Q: Which surface of CsaA, a bacterial protein secretion chaperonin, does this antibody Fv cover?
The target sequence is: MIKQISEYSSFTVLDIRVGEIVKVEDATTKKPTYRMTVDFGPEIGTKISCGAYRNYKPEELIGKQIIGVVNFAAKKMGPEISEVLILGVPNSAGETIYLTPQTKVDLGVQVF
The starting binder is: VH: EVQLVESGGGLVQPGGSLRLSCAASGFTFSKSSMSWVRQAPGKGLEWVSVIFTGGYTFYADSVKGRFTISRHNSKNTLYLQMNSLRAEDTAVYYCARYHNSIFVWGQGTTVTVSS VL: DIVMTQSPSFLSASVGDRVTITCRASQGINSYLAWYQQKPGKAPKLLIYAASTLHSGVPSRFSGSGSGTEFTLTISSLQPEDFATYYCQQYLYALWYTFGQGTKLEIK

Backbone model:
């Protein structure tokens, strides 16, 4: 279903940045998620994201650039706190595939 | 045409074990996520377990630690090893394949756990 | 877990009636919702996926709508073969597939 037409201001209120995954750990959530530490550059610093990216091994994620929304309120997920929404799309098997710039860019650049 | 044929169901006493199989054809098995879904008599549908293309697995809390999902990609076969069976595990067990928002189901195999 | 709640649990209707079944998700699932029809002794049959997309071979009297947390299955003119149990299912997170409790649709 196609969403209704929206205002451009609804997009611009989101702070969407490129970051790099620098650490991947098992999360202490009941669901088998990863706790990912993401570096968004010197202005924003590092943030924690908890997501179900288990279709990737940790070594496949570390060093990869991702696109994250950094200005949502932190979300409590059991004992974990997730500070960033990493953007993804499903593949044909229903696995979450992260979004990334086609060519590496500086950390912290804004998505427009 | 996608086909899923379950087998291995039967009558078993509480505490016993069964191994279910699902023979798959008509699609690239290794590129699909595969699931087991069960339905107790007169009850609704319950997702039991899923196995993804890379071998990652997930289980419903009600079966975690007792059931093991696995796949053999070269044989196009999905398995469910069920241990420490309880009366509550009595159900029809369906094999299901997910591809692009569409789930395709087998006809099911019946597991009865009773003294 | 994402809890799926269907309403009503039971519905009695006559051939030719328009019927509506609702499904509510305990959190947003975008449009990752499917509807199934199940007849006694048979496996569930997919009717609608992606909240509103009619599966191939399903009669056009079936339609789905909604997004986010509230979803509706509509049968515009009930036929004798439509008496069955209907389930919604969320599939937003592959790790947490969950079903509604079902709606039994019986002939009046």
């Amino acid at each position: 279903m196609i969403k209704q037409i929206s205002e451009y201001s609804s997009f611009t209120v989101l702070d969407i940045r490129v970051g790099e995954i620098v650490k991947v750990e098992d999360a202490t959530t009941k669901k088998p998620t990863y706790r990912m530490t993401v570096d968004f550059g010197p202005e924003i610093g590092t943030k924690i994201s908890c997501g179900a990216y288990r279709n990737y091994k940790p070594e496949e994620l570390i060093g990869k650039q991702i696109i994250g929304v950094v200005n949502f309120a932190a979300k409590k997920m059991g004992p974990e706190i997730s500070e960033v929404l990493i953007l993804g799309v499903p593949n044909s098997a229903g696995e979450t595939i992260y979004l990334t710039p086609q060519t590496k860019v500086d950390l912290g650049v804004q998505v427009f | 045409e996608v086909q899923l044929v379950e087998s291995g169901g039967g009558l078993v006493q509480p505490g016993g074990s069964l191994r279910l199989s699902c023979a798959a054809s008509g699609f690239t098995f290794s590129k699909s996520s595969m699931s087991w879904v069960r339905q107790a008599p007169g009850k609704g549908l319950e997702w039991v377990s899923v196995i993804f293309t890379g071998g990652y697995t997930f289980y419903a809390d009600s079966v975690k630690g007792r059931f093991t999902i696995s796949r053999h990609n070269s044989k196009n076969t999905l398995y469910l090893q069920m241990n420490s069976l309880r009366a509550e595990d009595t159900a029809v067990y369906y094999c299901a394949r997910y591809h692009n928002s569409i789930f395709v189901w087998g006809q099911g195999t019946t597991v009865t756990v009773s003294s | 877990d994402i809890v799926m709640t269907q309403s009503p649990s039971f519905l009695s209707a006559s051939v030719g009636d328009r019927v509506t079944i609702t499904c509510r998700a305990s959190q947003g699932i975008n449009s990752y919702l499917a509807w199934y029809q199940q007849k006694p002794g048979k496996a569930p049959k997919l009717l609608i996926y992606a909240a509103s997309t009619l599966h191939s071979g399903v009669p056009s009297r079936f339609s789905g709508s909604g997004s986010g947390t509230e979803f509706t299955l509509t049968i515009s003119s009930l036929q004798p073969e439509d008496f069955a149990t209907y389930y919604c299912q969320q599939y937003l997170y592959a790790l947490w597939y969950t079903f509604g409790q079902g709606t039994k649709l019986e002939i009046k």

A: It covers the loop bearing Lys31 and Pro32, the region of Ala52 and Arg54, and the strands and loop from Pro90 to Glu95. Unprefixed residues belong to the target, while H: and L: mark the binder's heavy and light chains, each numbered sequentially. All structures and changes in binding here are computed, not measured. Each variant is built on the incumbent, the best design so far.

Q: Do H:F52K and H:Y98N reduce the binder's affinity for the target?

A: Yes, predicted affinity falls sharply, and the starting design stays. H:Phe52 in CDR-H2 rests against Glu95, and H:Tyr98 in CDR-H3 covers Ser92, Ala93 and Gly94. The variant has no reliable pose. Losing both rings probably removes too much contact surface, even though lysine could in principle pair with Glu95.

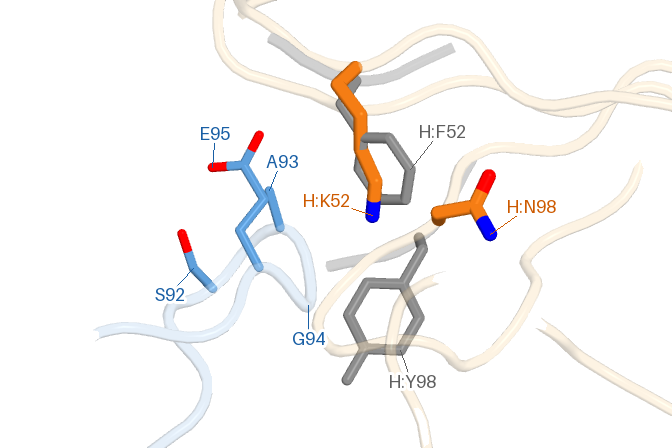
H:F52K and H:Y98N are laid onto the earlier pose by Ser92, Ala93, Gly94 and Glu95, with old side chains gray, new ones orange and target residues blue. Only one of the repeated predictions is pictured each time, with dashes for its possible hydrogen bonds; the text follows the consensus of the predictions, so the two can differ.

Q: Is binding preserved with H:F52L and L:A94I?

A: Preserved and greatly improved, by prediction, so this becomes the incumbent. H:Leu52 keeps the contact with Glu95 and adds Asn55. In CDR-L3, L:Ile94 lies against Gly94 as alanine does. Leucine may fit its space better than a rigid ring, and isoleucine may cover the glycine more fully, but their shares cannot be separated.

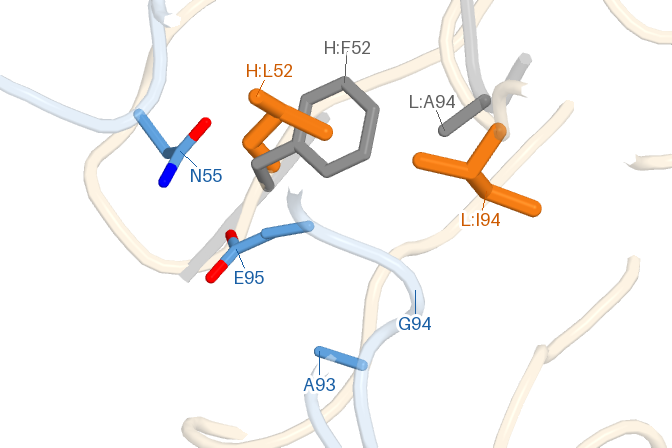
H:F52L and L:A94I appear with the target's Asn55, Ala93, Gly94 and Glu95.

Q: Do H:Y56W and H:F58M undermine what the incumbent does well?

A: Yes, modelled binding weakens, and both are dropped. These CDR-H2 positions keep their partners, Pro32 and Arg54 for H:Trp56, and Lys31 and Pro32 for H:Met58. However, L:Leu95 loses Pro32. A bulkier ring and a flexible chain may fit around the proline less snugly.

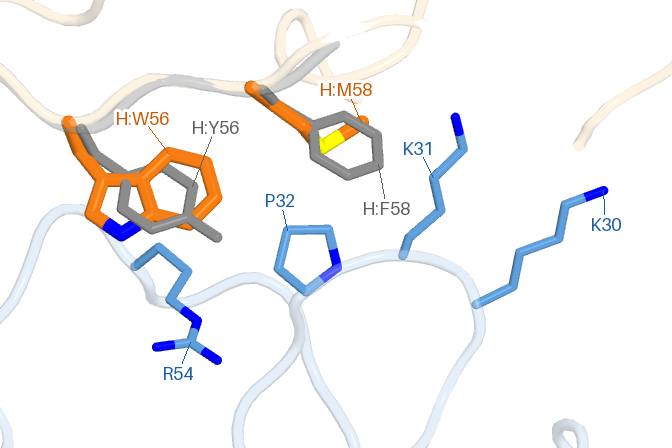
H:Y56W and H:F58M are shown near Lys30, Lys31, Pro32 and Arg54.

Q: Does affinity fall with H:Y56S and L:I94A?

A: Yes, it is predicted to fall steeply, so the incumbent stands. Serine removes the ring lying against Pro32 and Arg54, alanine shrinks the cover over Gly94, and no dependable pose emerges. The starting design docks with L:Ala94, which casts suspicion on the missing ring.

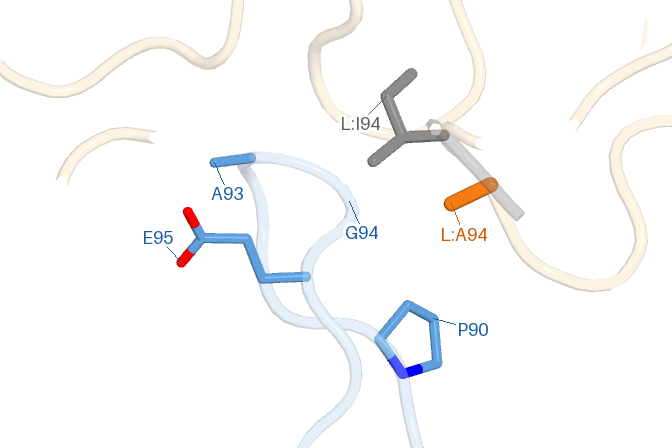
L:I94A is shown with Pro90, Ala93, Gly94 and Glu95 of the target.

Q: Does binding survive H:G55D and L:I94P?

A: No, computed binding is much reduced, with no trustworthy pose, and neither edit is kept. H:Gly55 in CDR-H2 makes no lasting target contact, but glycine can allow turns that aspartate strains. Proline replaces the isoleucine on Gly94 and restricts the backbone. Either might distort its loop.

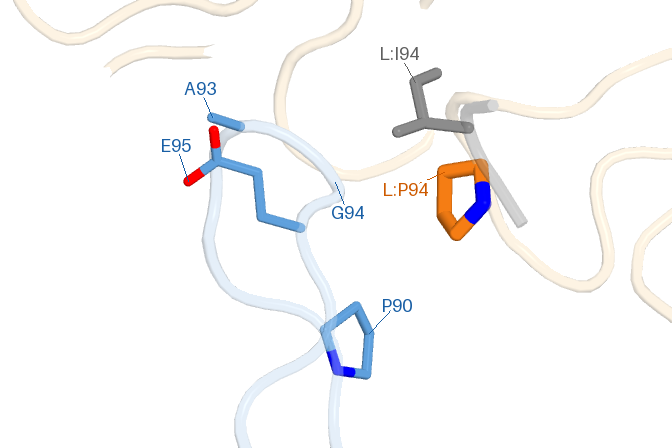
L:I94P appears beside the target's Pro90, Ala93, Gly94 and Glu95.

Q: Do H:S33L and L:W96Y compromise the incumbent's hold?

A: Yes, severely in the prediction, and they are discarded. H:Ser33 in CDR-H1 hydrogen bonds to the Ala93 backbone, while L:Trp96 in CDR-L3 spans Lys31, Pro32 and Ala52. The variant's placement is uncertain. Leucine has no hydroxyl for that bond and tyrosine offers a smaller face, so both are plausible causes.

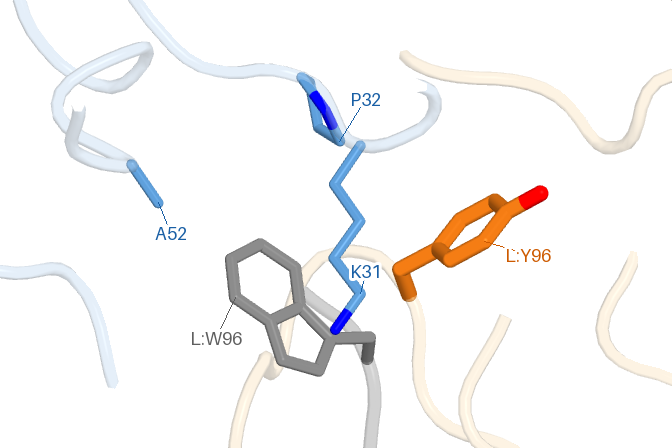
L:W96Y is shown with Lys31, Pro32 and Ala52.

Q: Do H:H99T and L:L95E lower affinity?

A: No, predicted affinity seems steady, and the incumbent stays. Either residue at H:99, in CDR-H3, only grazes Ser92. In CDR-L3, L:Glu95 meets Ala52 where leucine meets Pro32. H:Leu52 and H:Phe58 gain Arg54, and the framework's H:Lys64 hydrogen bonds to the Lys30 backbone, but L:Trp96 loses Pro32. The gains and losses may cancel.

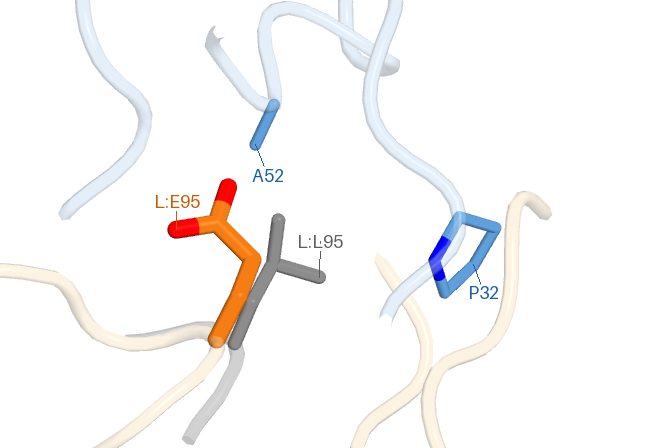
L:L95E is shown near Pro32 and Ala52.

Q: Is binding preserved in the H:S33P, H:L52E variant?

A: No, it is predicted to be far weaker, and the pair is set aside. Proline removes the hydroxyl that bonds to Ala93. Glutamate replaces the leucine against Asn55 and Glu95, where like charges could repel. With no credible pose, both explanations remain inferences.

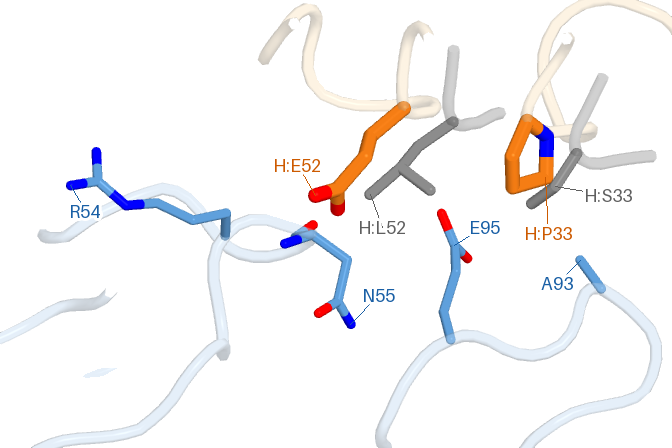
H:S33P and H:L52E appear with Arg54, Asn55, Ala93 and Glu95.

Q: Do H:L52N and L:N30Q undercut the incumbent?

A: Yes, expected binding declines, so neither carries forward. H:Asn52 only skims Arg54, Asn55 and Glu95, whereas leucine sits firmly against the latter two. In CDR-L1, L:Gln30 gives up a faint contact with Lys3, and L:Leu95 also loses Pro32. The looser contacts suggest that H:52 is better filled by a nonpolar side chain.

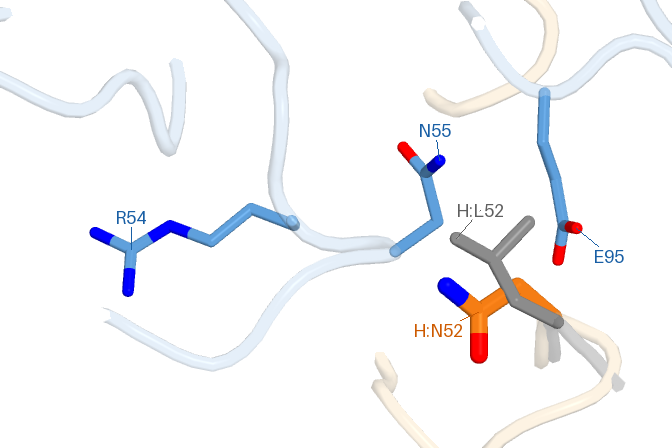
H:L52N is shown with Arg54, Asn55 and Glu95.

Q: Does H:Y56F alone reduce affinity?

A: No, computed affinity holds about level, and the incumbent remains. Phenylalanine lies against Pro32 and Arg54 just as tyrosine does, although L:Leu95 slips off Pro32. The ring appears to do the work here, with the hydroxyl dispensable.

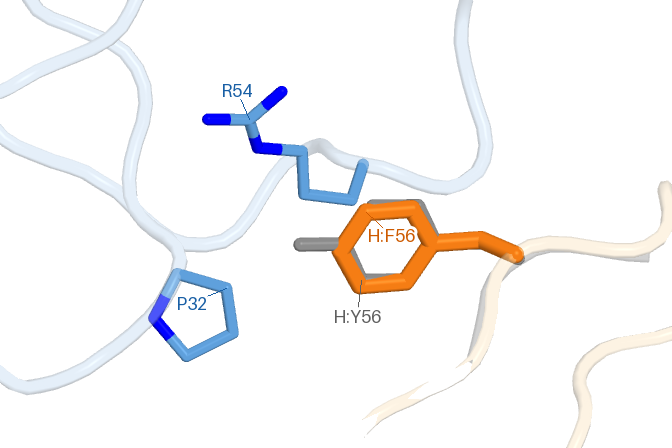
H:Y56F is shown against Pro32 and Arg54.

Q: Is binding retained when H:Y56F accompanies L:L95E?

A: Retained and improved, in the prediction, making this the new incumbent. H:Phe56 keeps Pro32 and Arg54, while L:Glu95 trades leucine's Pro32 contact for a light touch on Ala52. Again H:Leu52 and H:Phe58 gain Arg54, H:Lys64 bonds to the Lys30 backbone, and L:Trp96 loses Pro32. That shift occurs in both variants with L:Glu95, so it probably follows the glutamate. Yet neither edit brings a gain in its earlier setting, so the benefit may depend on the combination.

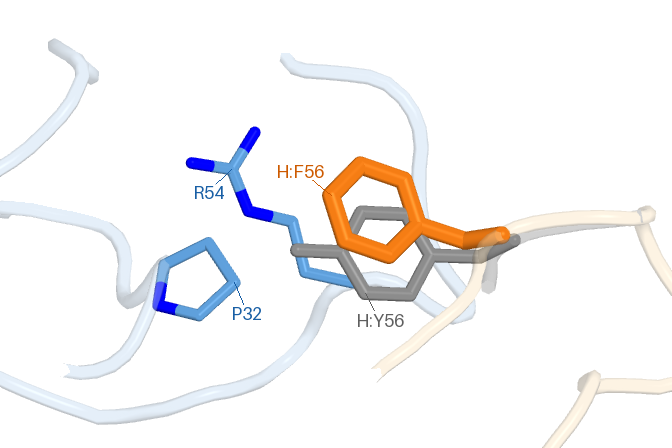
H:Y56F appears with its target neighbours Pro32 and Arg54.

Q: Does H:T57A undermine the incumbent's grip?

A: No, it builds on it, with better predicted binding, and becomes the incumbent. This CDR-H2 position lies between the two phenylalanines and only brushes Pro32, as threonine or alanine. The contacts do not explain the gain.

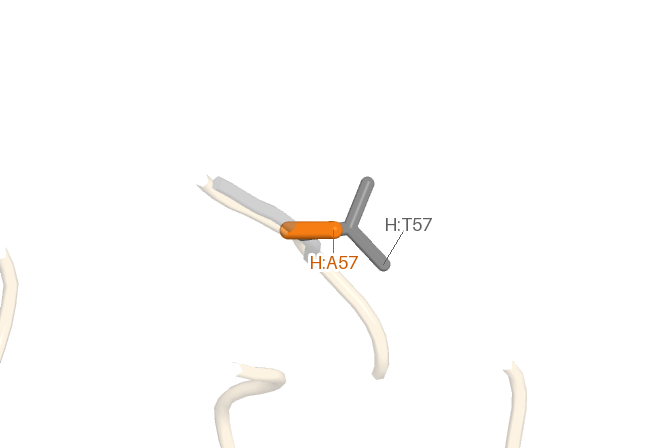
H:T57A is shown with no target residue close enough to draw.

Q: Do H:Y98T and H:H99Y cost affinity?

A: Yes, a great deal by prediction, and both are rejected. H:Tyr98 covers Ser92 through Gly94, while H:His99 is marginal to Ser92. The variant finds no convincing pose. Threonine probably cannot cover that stretch, and a ring one position along apparently does not compensate.

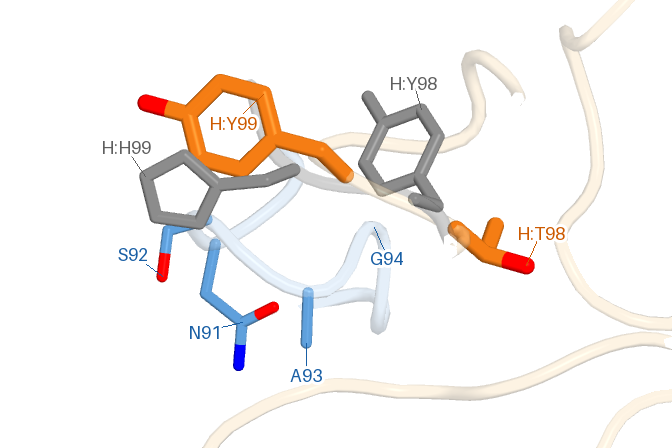
H:Y98T and H:H99Y are laid onto the earlier pose by Asn91, Ser92, Ala93 and Gly94.

Q: Is binding preserved with L:H55Q?

A: Yes, modelled binding is essentially preserved, and the incumbent is unchanged. Neither histidine nor glutamine at this CDR-L2 position makes a persistent target contact, which fits the neutral result.

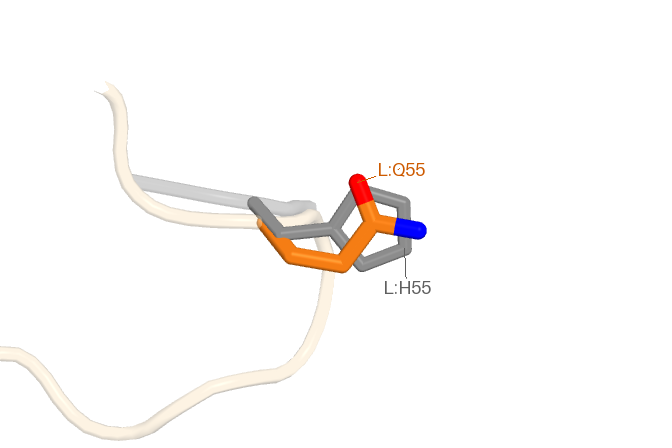
L:H55Q is shown with no target residue within drawing range.

Q: Do H:K31L and L:Y32L erode what the incumbent achieves?

A: Yes, predicted binding is much weaker, and they are not kept. In CDR-H1, H:Lys31 grazes Ala93, and leucine merely adds a faint touch on Ser92. In CDR-L1, L:Tyr32 rests on Pro90, but leucine loses that contact, and L:Trp96 loses Ala52. Aromatic rings pair well with proline, so the missing tyrosine is the likelier cause, though it is not isolated.

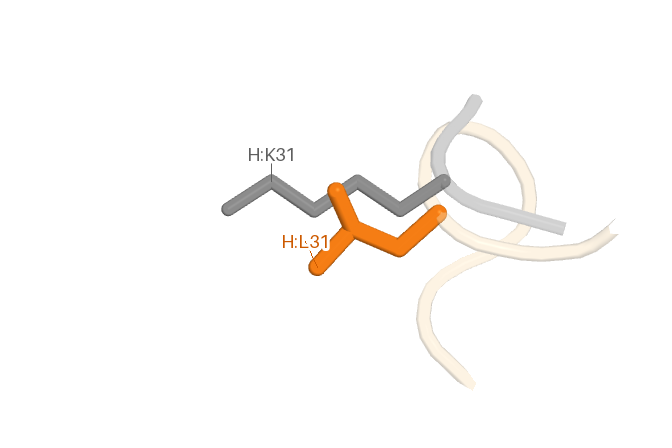
H:K31L is shown with no target residue near enough to include.

Q: Do H:F58V and H:H99Q reduce affinity?

A: Yes, affinity is predicted to decrease, so the incumbent holds. H:Val58 keeps Pro32 but loses the ring's contact with Arg54, while H:Gln99 remains marginal to Ser92. H:Leu52 also loses Arg54, H:Lys64 its bond to Lys30, and L:Glu95 its contact with Ala52. Valine may be too short to support this arrangement.

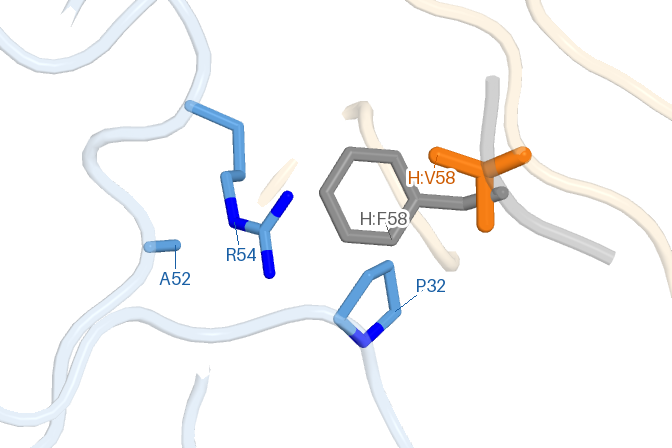
H:F58V appears with Pro32, Ala52 and Arg54.

Q: Does binding hold up with H:K31Y and L:Y93H?

A: No, computed binding is reduced, and neither is adopted. H:Tyr31 only skims Ser92 and Ala93, little more than lysine does. In CDR-L3, histidine loses the slight contact L:Tyr93 has with Thr96. Such small contact changes leave the decline largely unexplained.

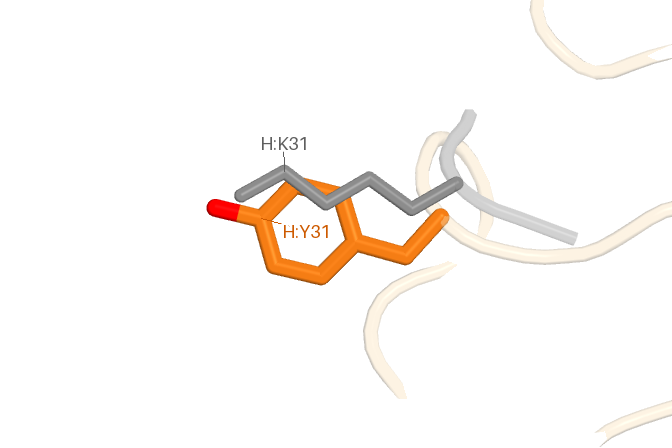
H:K31Y is shown without target residues, as none is close enough.

Q: Do H:T53N and H:F56Y undermine the incumbent?

A: Yes, predicted binding drops heavily, and the incumbent stays. H:Thr53 in CDR-H2 hydrogen bonds to Glu95 through both backbone and side chain, but asparagine keeps only the backbone bond. H:Tyr56 retains Pro32 and Arg54 and even adds a hydrogen bond to the arginine. Tyrosine is tolerated there in earlier designs, so the lost threonine bond looks more important, though the reversal may contribute.

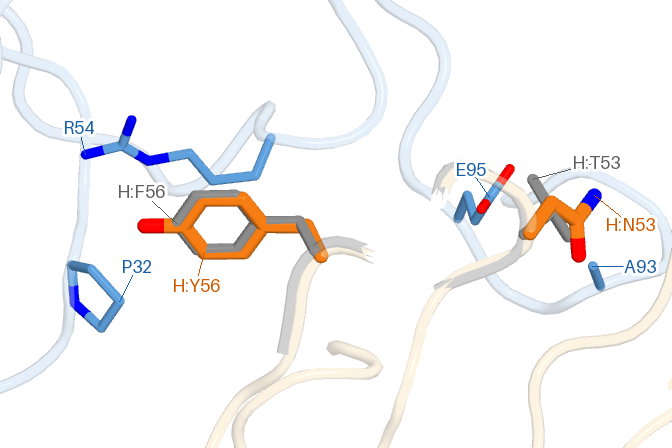
H:T53N and H:F56Y appear with Pro32, Arg54, Ala93 and Glu95.

Q: Which design comes out best?

A: The one carrying H:F52L, H:Y56F, H:T57A, L:A94I and L:L95E. It is predicted to bind far better than the start, with a confidently modelled interface.
Its sequence is: VH: EVQLVESGGGLVQPGGSLRLSCAASGFTFSKSSMSWVRQAPGKGLEWVSVILTGGFAFYADSVKGRFTISRHNSKNTLYLQMNSLRAEDTAVYYCARYHNSIFVWGQGTTVTVSS VL: DIVMTQSPSFLSASVGDRVTITCRASQGINSYLAWYQQKPGKAPKLLIYAASTLHSGVPSRFSGSGSGTEFTLTISSLQPEDFATYYCQQYLYIEWYTFGQGTKLEIK

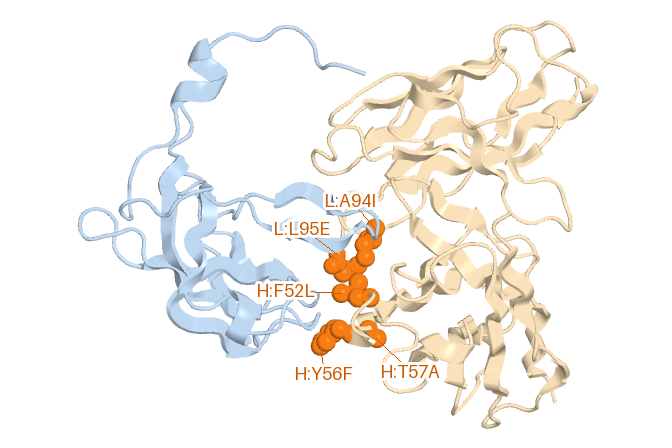
The whole final complex shows the target in pale blue, the binder in pale orange and side chains that differ from the start as orange spheres.

Q: What does this target want from a binder?

A: Along Pro90 to Glu95, the predictions favor close cover and well-placed hydrogen bonds. Aromatic L:Tyr32 meets Pro90, H:Tyr98 spans Ser92 to Gly94, and branched L:Ile94 sits on Gly94. Small hydroxyl side chains at H:Ser33 and H:Thr53 bond to Ala93 and Glu95, while H:Asn100 pairs backbone to backbone with Ser92.

Around Pro32 and Arg54, they favor phenylalanines at H:56 and H:58, alanine between them, and nonpolar leucine at H:52. L:Trp96 lies against Lys31, Thr33 and Ala52, and L:Glu95 helps when combined with H:Phe56. The framework's H:Asp61 and L:Asp1 form salt bridges with Lys30 and Lys31, though no edit tests them.

The predictions disfavor charged or polar residues at H:52, smaller replacements for the rings at H:56, H:58, H:98, L:32 and L:96, proline at H:33 or L:94, and loss of the hydroxyls at H:33 and H:53. These warnings come from paired edits, so each is less certain for a single position.